User: The target is pyridoxamine 5-phosphate oxidase from Actinomycetes: MALTLQERQEFLAQPHIGALAVAVGSDRAPLNVPIWYQYSPGGELWVTTGAESRKVRALEGAGRFSLMVQTVEPRVRYVTAEGAVLRIEPATEAMLHEMAARYLPADKVEPYLKFAESLGPQVAVFMRPEQWLSADMGAA

The starting binder is this nanobody: QVQLVESGGGLVQAGGSLRLSCAASGFTRRIYWMYWYRQAPGKEREWVAAIQMSTGSTEYADSVKGRFTISRDNAKNTVYLQMNSLKPEDTAVYYCYVLNGGFYWGQGTQVTVSA

Structure prediction before any mutation:
Amino acid sequence: MALTLQERQEFLAQPHIGALAVAVGSDRAPLNVPIWYQYSPGGELWVTTGAESRKVRALEGAGRFSLMVQTVEPRVRYVTAEGAVLRIEPATEAMLHEMAARYLPADKVEPYLKFAESLGPQVAVFMRPEQWLSADMGAA
Amino acid sequence: QVQLVESGGGLVQAGGSLRLSCAASGFTRRIYWMYWYRQAPGKEREWVAAIQMSTGSTEYADSVKGRFTISRDNAKNTVYLQMNSLKPEDTAVYYCYVLNGGFYWGQGTQVTVSA
């Protein structure tokens, strides 16, 4: 069964691992990779990634992406949000900290941020969800 | 030598208009997106508008939708910001921004809107 809009937004607001999909050209399947993301219901969705990454080049070219999140417990459920890229801007220290704190235990956040410094400049990519797919397949 | 040069700022009364320009030069890789940001005194820099250079697709911050229009000239790697119905809260330094292997910002142009 499909989720309501409120249910989709609430599910997406939880820190699931996202599957980012973005078109890369006519003769290739979309780029499809795991990613951390942030989202509040009714707001913009954003991801952080390396400024020089293949992801960023694909996002710049396509101007749109989708992000799917799912669970298998306690319920088999997924939500996909798709929308236009609004902007790609430098990621702030606060944004990188917020993202790491969303997904990592407190004692691993600072080591992760120090490691991430070695990966080069980071960007935040913003999207407002425009199109949704979802299903709740029931209890696991 | 990568350069972003903004121009067109100035003093204008509320309800007036200004047109800003940003010329990009010296970039060795294609520019896909150009952006306008602004920073008011004592506030964080905020995004204003974006344009995809190849398609002309545009996005705007909610605070400027319907009043500001971003446009581009691909042959010159130049973007424009037409600002209409200006308000005192639009007073800020306006910056051009490009992501192109690194973060590139212009020096900014001051826009002052008097009551």
């Amino acid at each position: 069964m499909a989720l309501t809009l409120q249910e989709r937004q609430e599910f997406l607001a939880q820190p699931h691992i996202g599957a980012l999909a973005v078109a890369v050209g006519s003769d290739r399947a979309p780029l499809n990779v795991p990613i951390w993301y942030q989202y509040s219901p009714g707001g913009e969705l954003w991801v952080t990634t390396g400024a020089e990454s293949r992801k960023v080049r694909a996002l710049e070219g396509a101007g749109r992406f989708s992000l799917m999140v799912q669970t298998v417990e306690p319920r088999v459920r997924y939500v996909t949000a798709e929308g236009a890229v609004l902007r790609i801007e430098p990621a702030t220290e606060a944004m990188l900290h917020e993202m790491a704190a969303r997904y990592l235990p407190a004692d691993k956040v600072e080591p992760y941020l120090k490691f991430a410094e070695s990966l080069g400049p980071q960007v935040a990519v913003f999207m407002r969800p425009e199109q949704w797919l979802s299903a709740d397949m029931g209890a696991a | 030598q990568v350069q972003l040069v903004e121009s067109g700022g100035g003093l204008v009364q509320a309800g007036g208009s200004l047109r800003l320009s940003c010329a990009a030069s010296g970039f060795t890789r294609r520019i896909y997106w150009m952006y306008w940001y602004r920073q008011a005194p004592g506030k964080e820099r905020e995004w204003v508008a974006a344009i995809q250079m190849s398609t002309g697709s545009t996005e705007y911050a909610d605070s400027v939708k319907g009043r500001f229009t971003i446009s581009r000239d691909n042959a010159k790697n130049t973007v424009y910001l037409q600002m209409n119905s200006l308000k005192p809260e639009d007073t800020a330094v306006y910056y051009c921004y490009v992501l192109n292997g690194g973060f590139y910002w212009g020096q900014g142009t001051q826009v002052t809107v008097s009551a």

Where does it sit?

Model: It covers the target strand from Leu86 to Pro90, along with nearby Ala51, Pro121, Val123 and the helix residue Glu60. Numbering is sequential along each chain and follows no antibody scheme. All structures and binding effects here are computed, and would take experiments to confirm.

User: What does the swap p.Tyr97Ile do in CDR3?

Model: It is predicted to weaken binding greatly. Tyr97 hydrogen-bonds to the backbone of target Ile88 and rests against Glu89 and Pro90. With isoleucine, no reliable complex emerges, perhaps because a short, branched side chain supplies neither the hydroxyl nor the flat ring. The parent sequence, meaning the best design so far, stays unchanged.

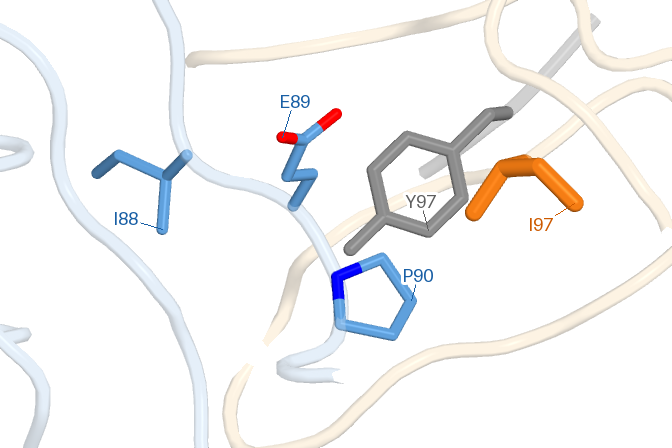
The swap p.Tyr97Ile, with the old side chain gray, the new one orange, and target Ile88, Glu89 and Pro90 blue. Here and below, any dashes link polar atoms that lie close in one sampled model; the description keeps to bonds found in a majority of the models.

User: And p.Phe103Pro, in the same loop?

Model: This is expected to reduce affinity sharply, so Phe103 stays. Its ring lies on a nonpolar patch formed by target Ala51, Pro90, Pro121 and Val123. The variant cannot be placed with confidence; proline probably covers less of the patch and may also distort the loop.

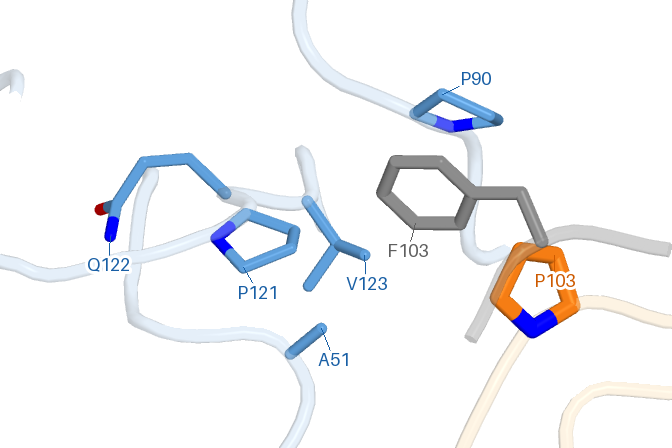
The swap p.Phe103Pro beside target Ala51, Pro90, Pro121 and Val123.

User: What about p.Ala50Ile in CDR2?

Model: It is predicted to impair binding and is dropped. Alanine only grazes target Leu86, whereas isoleucine presses against Leu86 and Arg87. Binder Trp33 and Tyr35 gain packing too, but Trp33 loses its hydrogen bond to the backbone of target Glu60. The added bulk may nudge its neighbours into a poorer fit despite the extra contact.

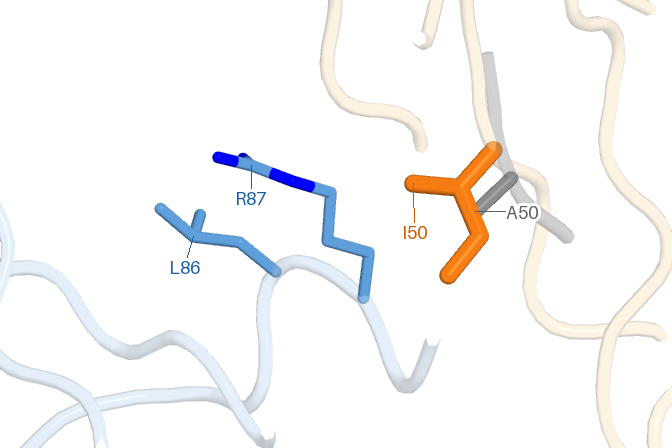
The swap p.Ala50Ile beside target Leu86 and Arg87.

User: How does p.Leu99Arg fare in CDR3?

Model: A large reduction in affinity is expected, and the parent sequence stands. Leu99 nestles against target Ile88 and Val123, while the arginine variant has no dependable placement. A long, charged side chain is likely a poor match for those hydrophobic partners.

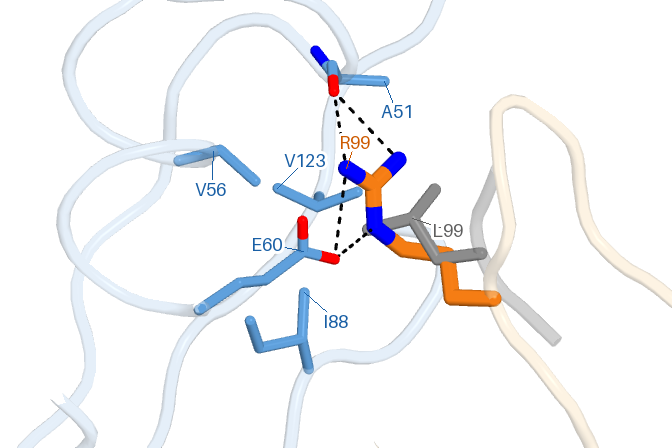
The swap p.Leu99Arg with target Ala51, Val56, Glu60, Ile88 and Val123.

User: What happens with p.Phe103Gly?

Model: Binding is predicted to weaken severely, so the swap is discarded. Glycine leaves no side chain to cover the target patch around Pro90 and Val123, and the binder's position becomes uncertain. Lost packing and a floppier loop could both contribute.

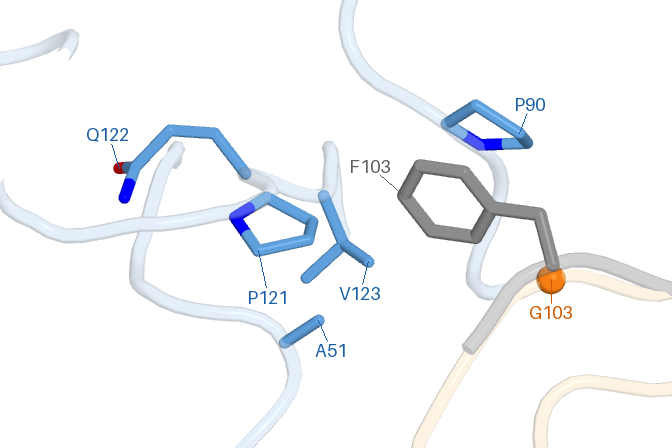
The p.Phe103Gly variant laid onto the earlier design's pose, with target Ala51, Pro90, Pro121 and Val123.

User: And p.Phe103Trp?

Model: It is also predicted to impair binding greatly, and phenylalanine remains. Tryptophan is aromatic, yet gives no convincing complex. This suggests that the patch under Phe103 selects for size and shape as well as nonpolar character.

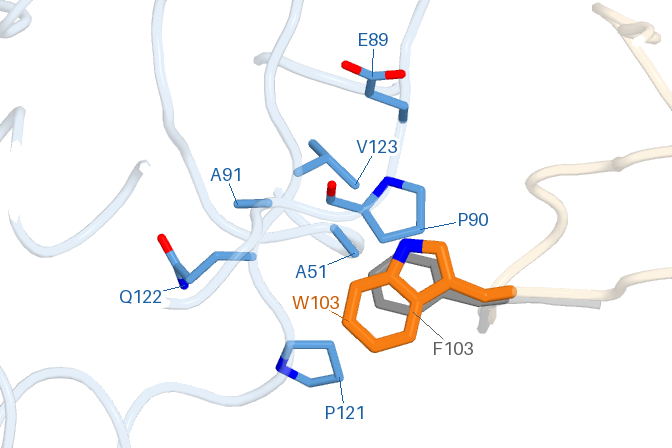
The swap p.Phe103Trp amid target residues including Ala51, Pro90, Pro121 and Val123.

User: What does p.Glu59Gln do in CDR2?

Model: It is expected to enhance affinity greatly, and the variant becomes the parent sequence. Both side chains lean on target Leu86, so the contacts do not explain the gain. One possibility is that a neutral amide is easier than a charged carboxylate to shield from water beside a leucine.

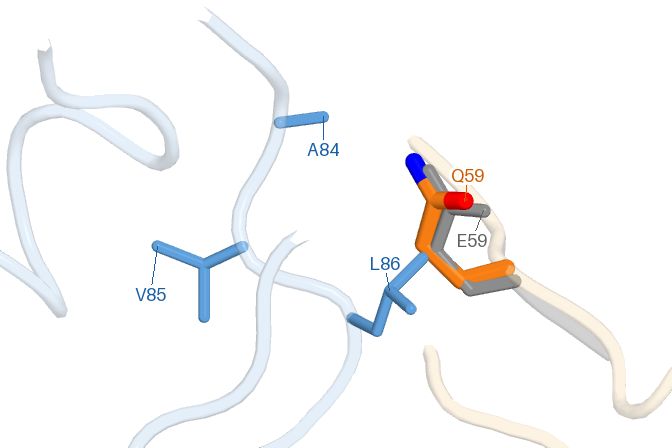
The swap p.Glu59Gln beside target Ala84, Val85 and Leu86.

User: How about p.Trp33Arg in CDR1?

Model: Predicted binding is about the same, and the parent sequence keeps Trp33. Tryptophan lies against target Glu60 and hydrogen-bonds to its backbone. Arginine instead bonds to the backbones of target Val85 and Leu86 and rests on Val85. The new contacts may roughly repay the loss of the old.

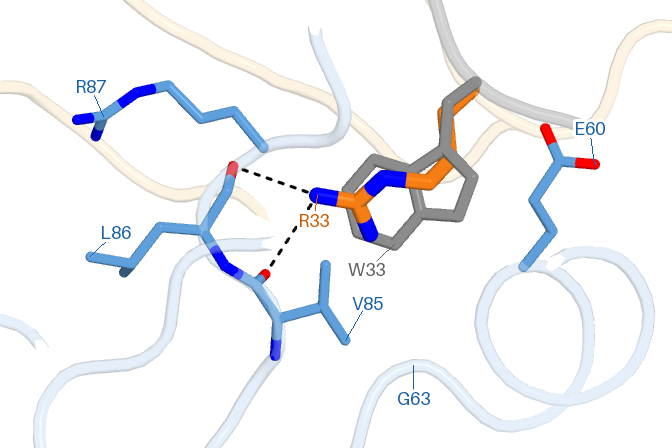
The swap p.Trp33Arg with target Glu60, Gly63, Val85, Leu86 and Arg87.

User: What comes of the trial with p.Tyr97Arg?

Model: That swap is expected to reduce affinity substantially and is set aside. No trustworthy arrangement replaces tyrosine's contacts with target Ile88, Glu89 and Pro90. Arginine could in principle pair with Glu89, but a complementary charge apparently cannot stand in for the ring and its hydroxyl.

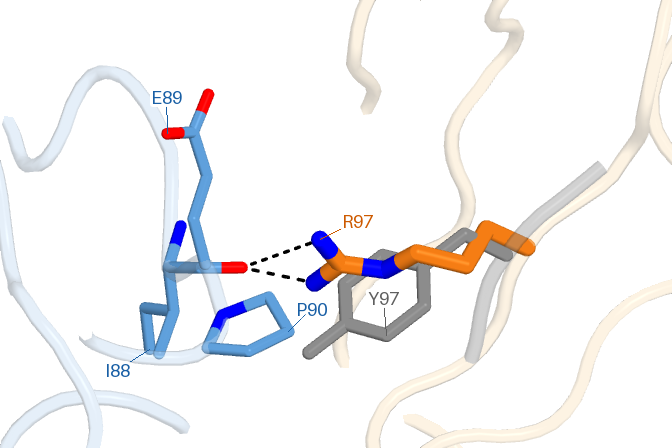
The swap p.Tyr97Arg beside target Ile88, Glu89 and Pro90.

User: And p.Tyr35Met in CDR1?

Model: Much weaker binding is predicted, so Tyr35 is retained. It lies along target Arg87 and hydrogen-bonds to the backbone of Ile88. Methionine has no hydroxyl to make that bond, which may be why the variant finds no clear seat on the target.

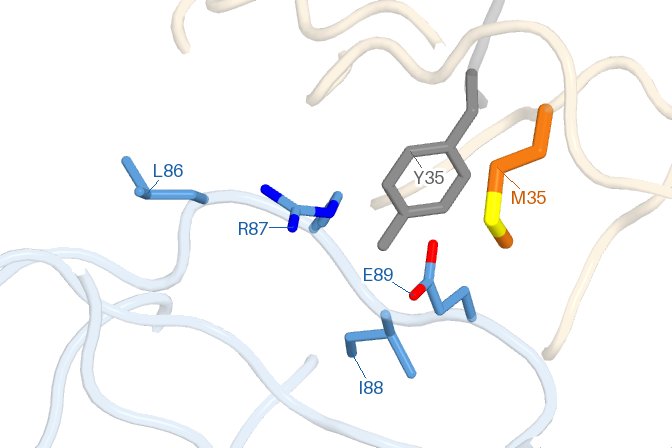
The swap p.Tyr35Met with target Leu86, Arg87, Ile88 and Glu89.

User: What about p.Tyr97Met?

Model: It is predicted to impair binding severely and is not carried forward. Tyrosine's hold on the target strand again gives way to an uncertain complex. With isoleucine, arginine and methionine all faring poorly, the position seems to favor a ring combined with a backbone hydrogen bond, though these swaps do not separate the two.

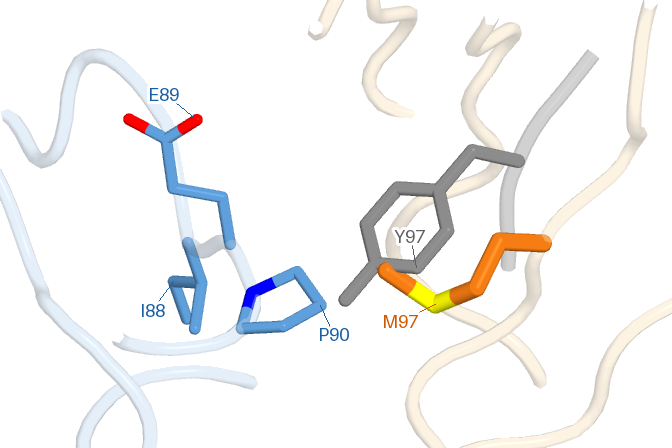
The swap p.Tyr97Met beside target Ile88, Glu89 and Pro90.

User: How does p.Leu99Val turn out?

Model: Affinity is expected to fall steeply, leaving Leu99 in place. Valine is hydrophobic but shorter, and may not reach target Ile88 and Val123; the model is too uncertain to show its contacts. Taken with arginine, it suggests that both length and chemistry matter here.

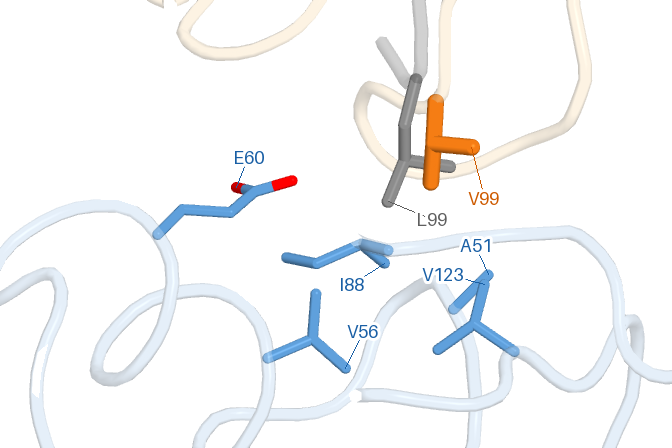
The swap p.Leu99Val with target Ala51, Val56, Glu60, Ile88 and Val123.

User: What does p.Tyr32Gln do in CDR1?

Model: It is predicted to strengthen binding, and Gln32 joins Gln59 in the parent sequence. Tyrosine and glutamine both sit against target Glu60, so the contacts leave the cause open. A flexible, polar amide may suit that acidic neighbour better than a bulky ring.

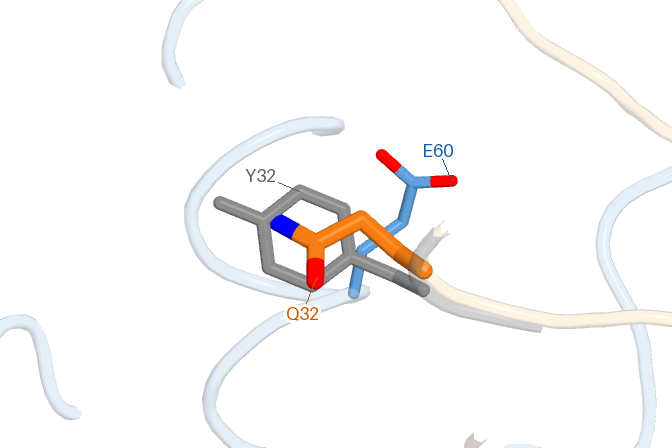
The swap p.Tyr32Gln beside target Glu60.

User: And p.Phe103Asn?

Model: This is expected to reduce affinity greatly, so the parent sequence is unchanged. Phenylalanine's packing against target Ala51, Pro90, Pro121 and Val123 gives way to a poorly defined complex. Small, polar asparagine probably offers that nonpolar surface too little.

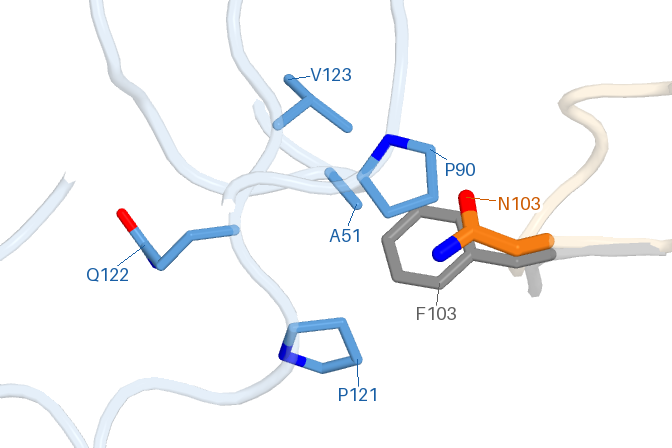
The p.Phe103Asn variant laid onto the earlier design's pose, with target Ala51, Pro90, Pro121 and Val123.

User: What happens with p.Gln32Asp?

Model: Binding is predicted to weaken, and Gln32 stays. Glutamine rests against target Glu60, which aspartate hardly reaches. The shorter side chain and repulsion between two negative charges are both plausible causes.

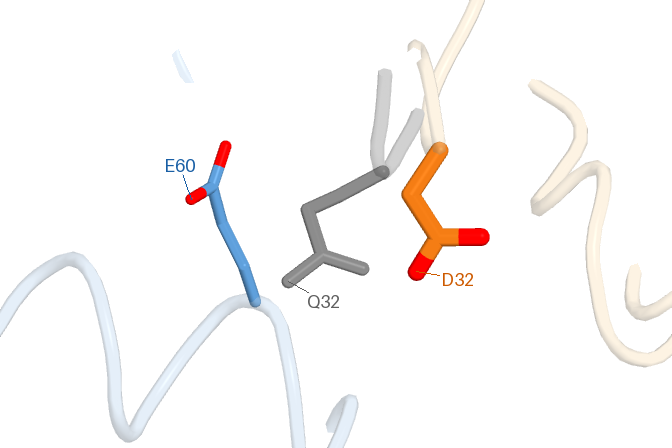
The swap p.Gln32Asp beside target Glu60.

User: Which design comes out best overall?

Model: The one carrying p.Tyr32Gln and p.Glu59Gln, which together are predicted to improve binding greatly over the start: QVQLVESGGGLVQAGGSLRLSCAASGFTRRIQWMYWYRQAPGKEREWVAAIQMSTGSTQYADSVKGRFTISRDNAKNTVYLQMNSLKPEDTAVYYCYVLNGGFYWGQGTQVTVSA

Its confidently modelled interface also has salt bridges absent at the start, from binder Arg29 to target Glu52 and from binder Asp62 to target Arg128. Neither can be assigned to a particular swap.

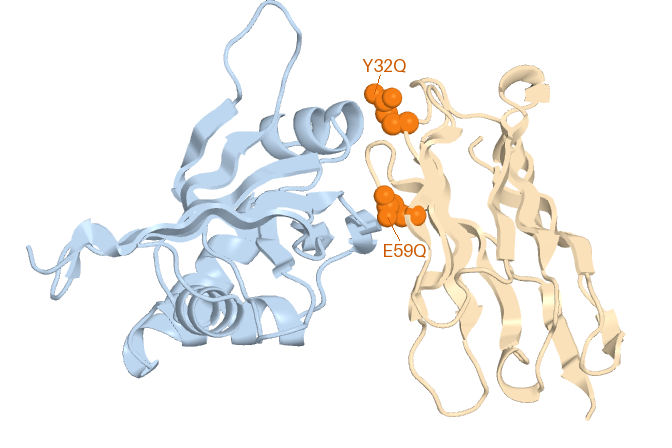
The final complex, with the target pale blue, the binder pale orange, and the side chains from p.Tyr32Gln and p.Glu59Gln as orange spheres.

User: So what does this target want from a binder?

Model: The predictions favor tyrosines at binder positions 35 and 97, packing along the target strand and hydrogen-bonding to the backbone of Ile88. They also favor closely fitting hydrophobic side chains: Leu99 against target Ile88 and Val123, and Phe103 on the patch around Pro90 and Pro121. Every replacement tried at these four positions is predicted to weaken binding greatly, even the conservative ones. The binder's framework residues Tyr37, Trp47 and Trp105 also contact the strand, but remain untested.

Around that core, the predictions favor neutral, polar glutamine at binder positions 32 and 59, while position 33 accepts tryptophan or arginine, each bonding to target backbone. They argue against negative charge at 32 or 59, the bulk of isoleucine at 50, and shrinking, enlarging or charging the side chains of the core.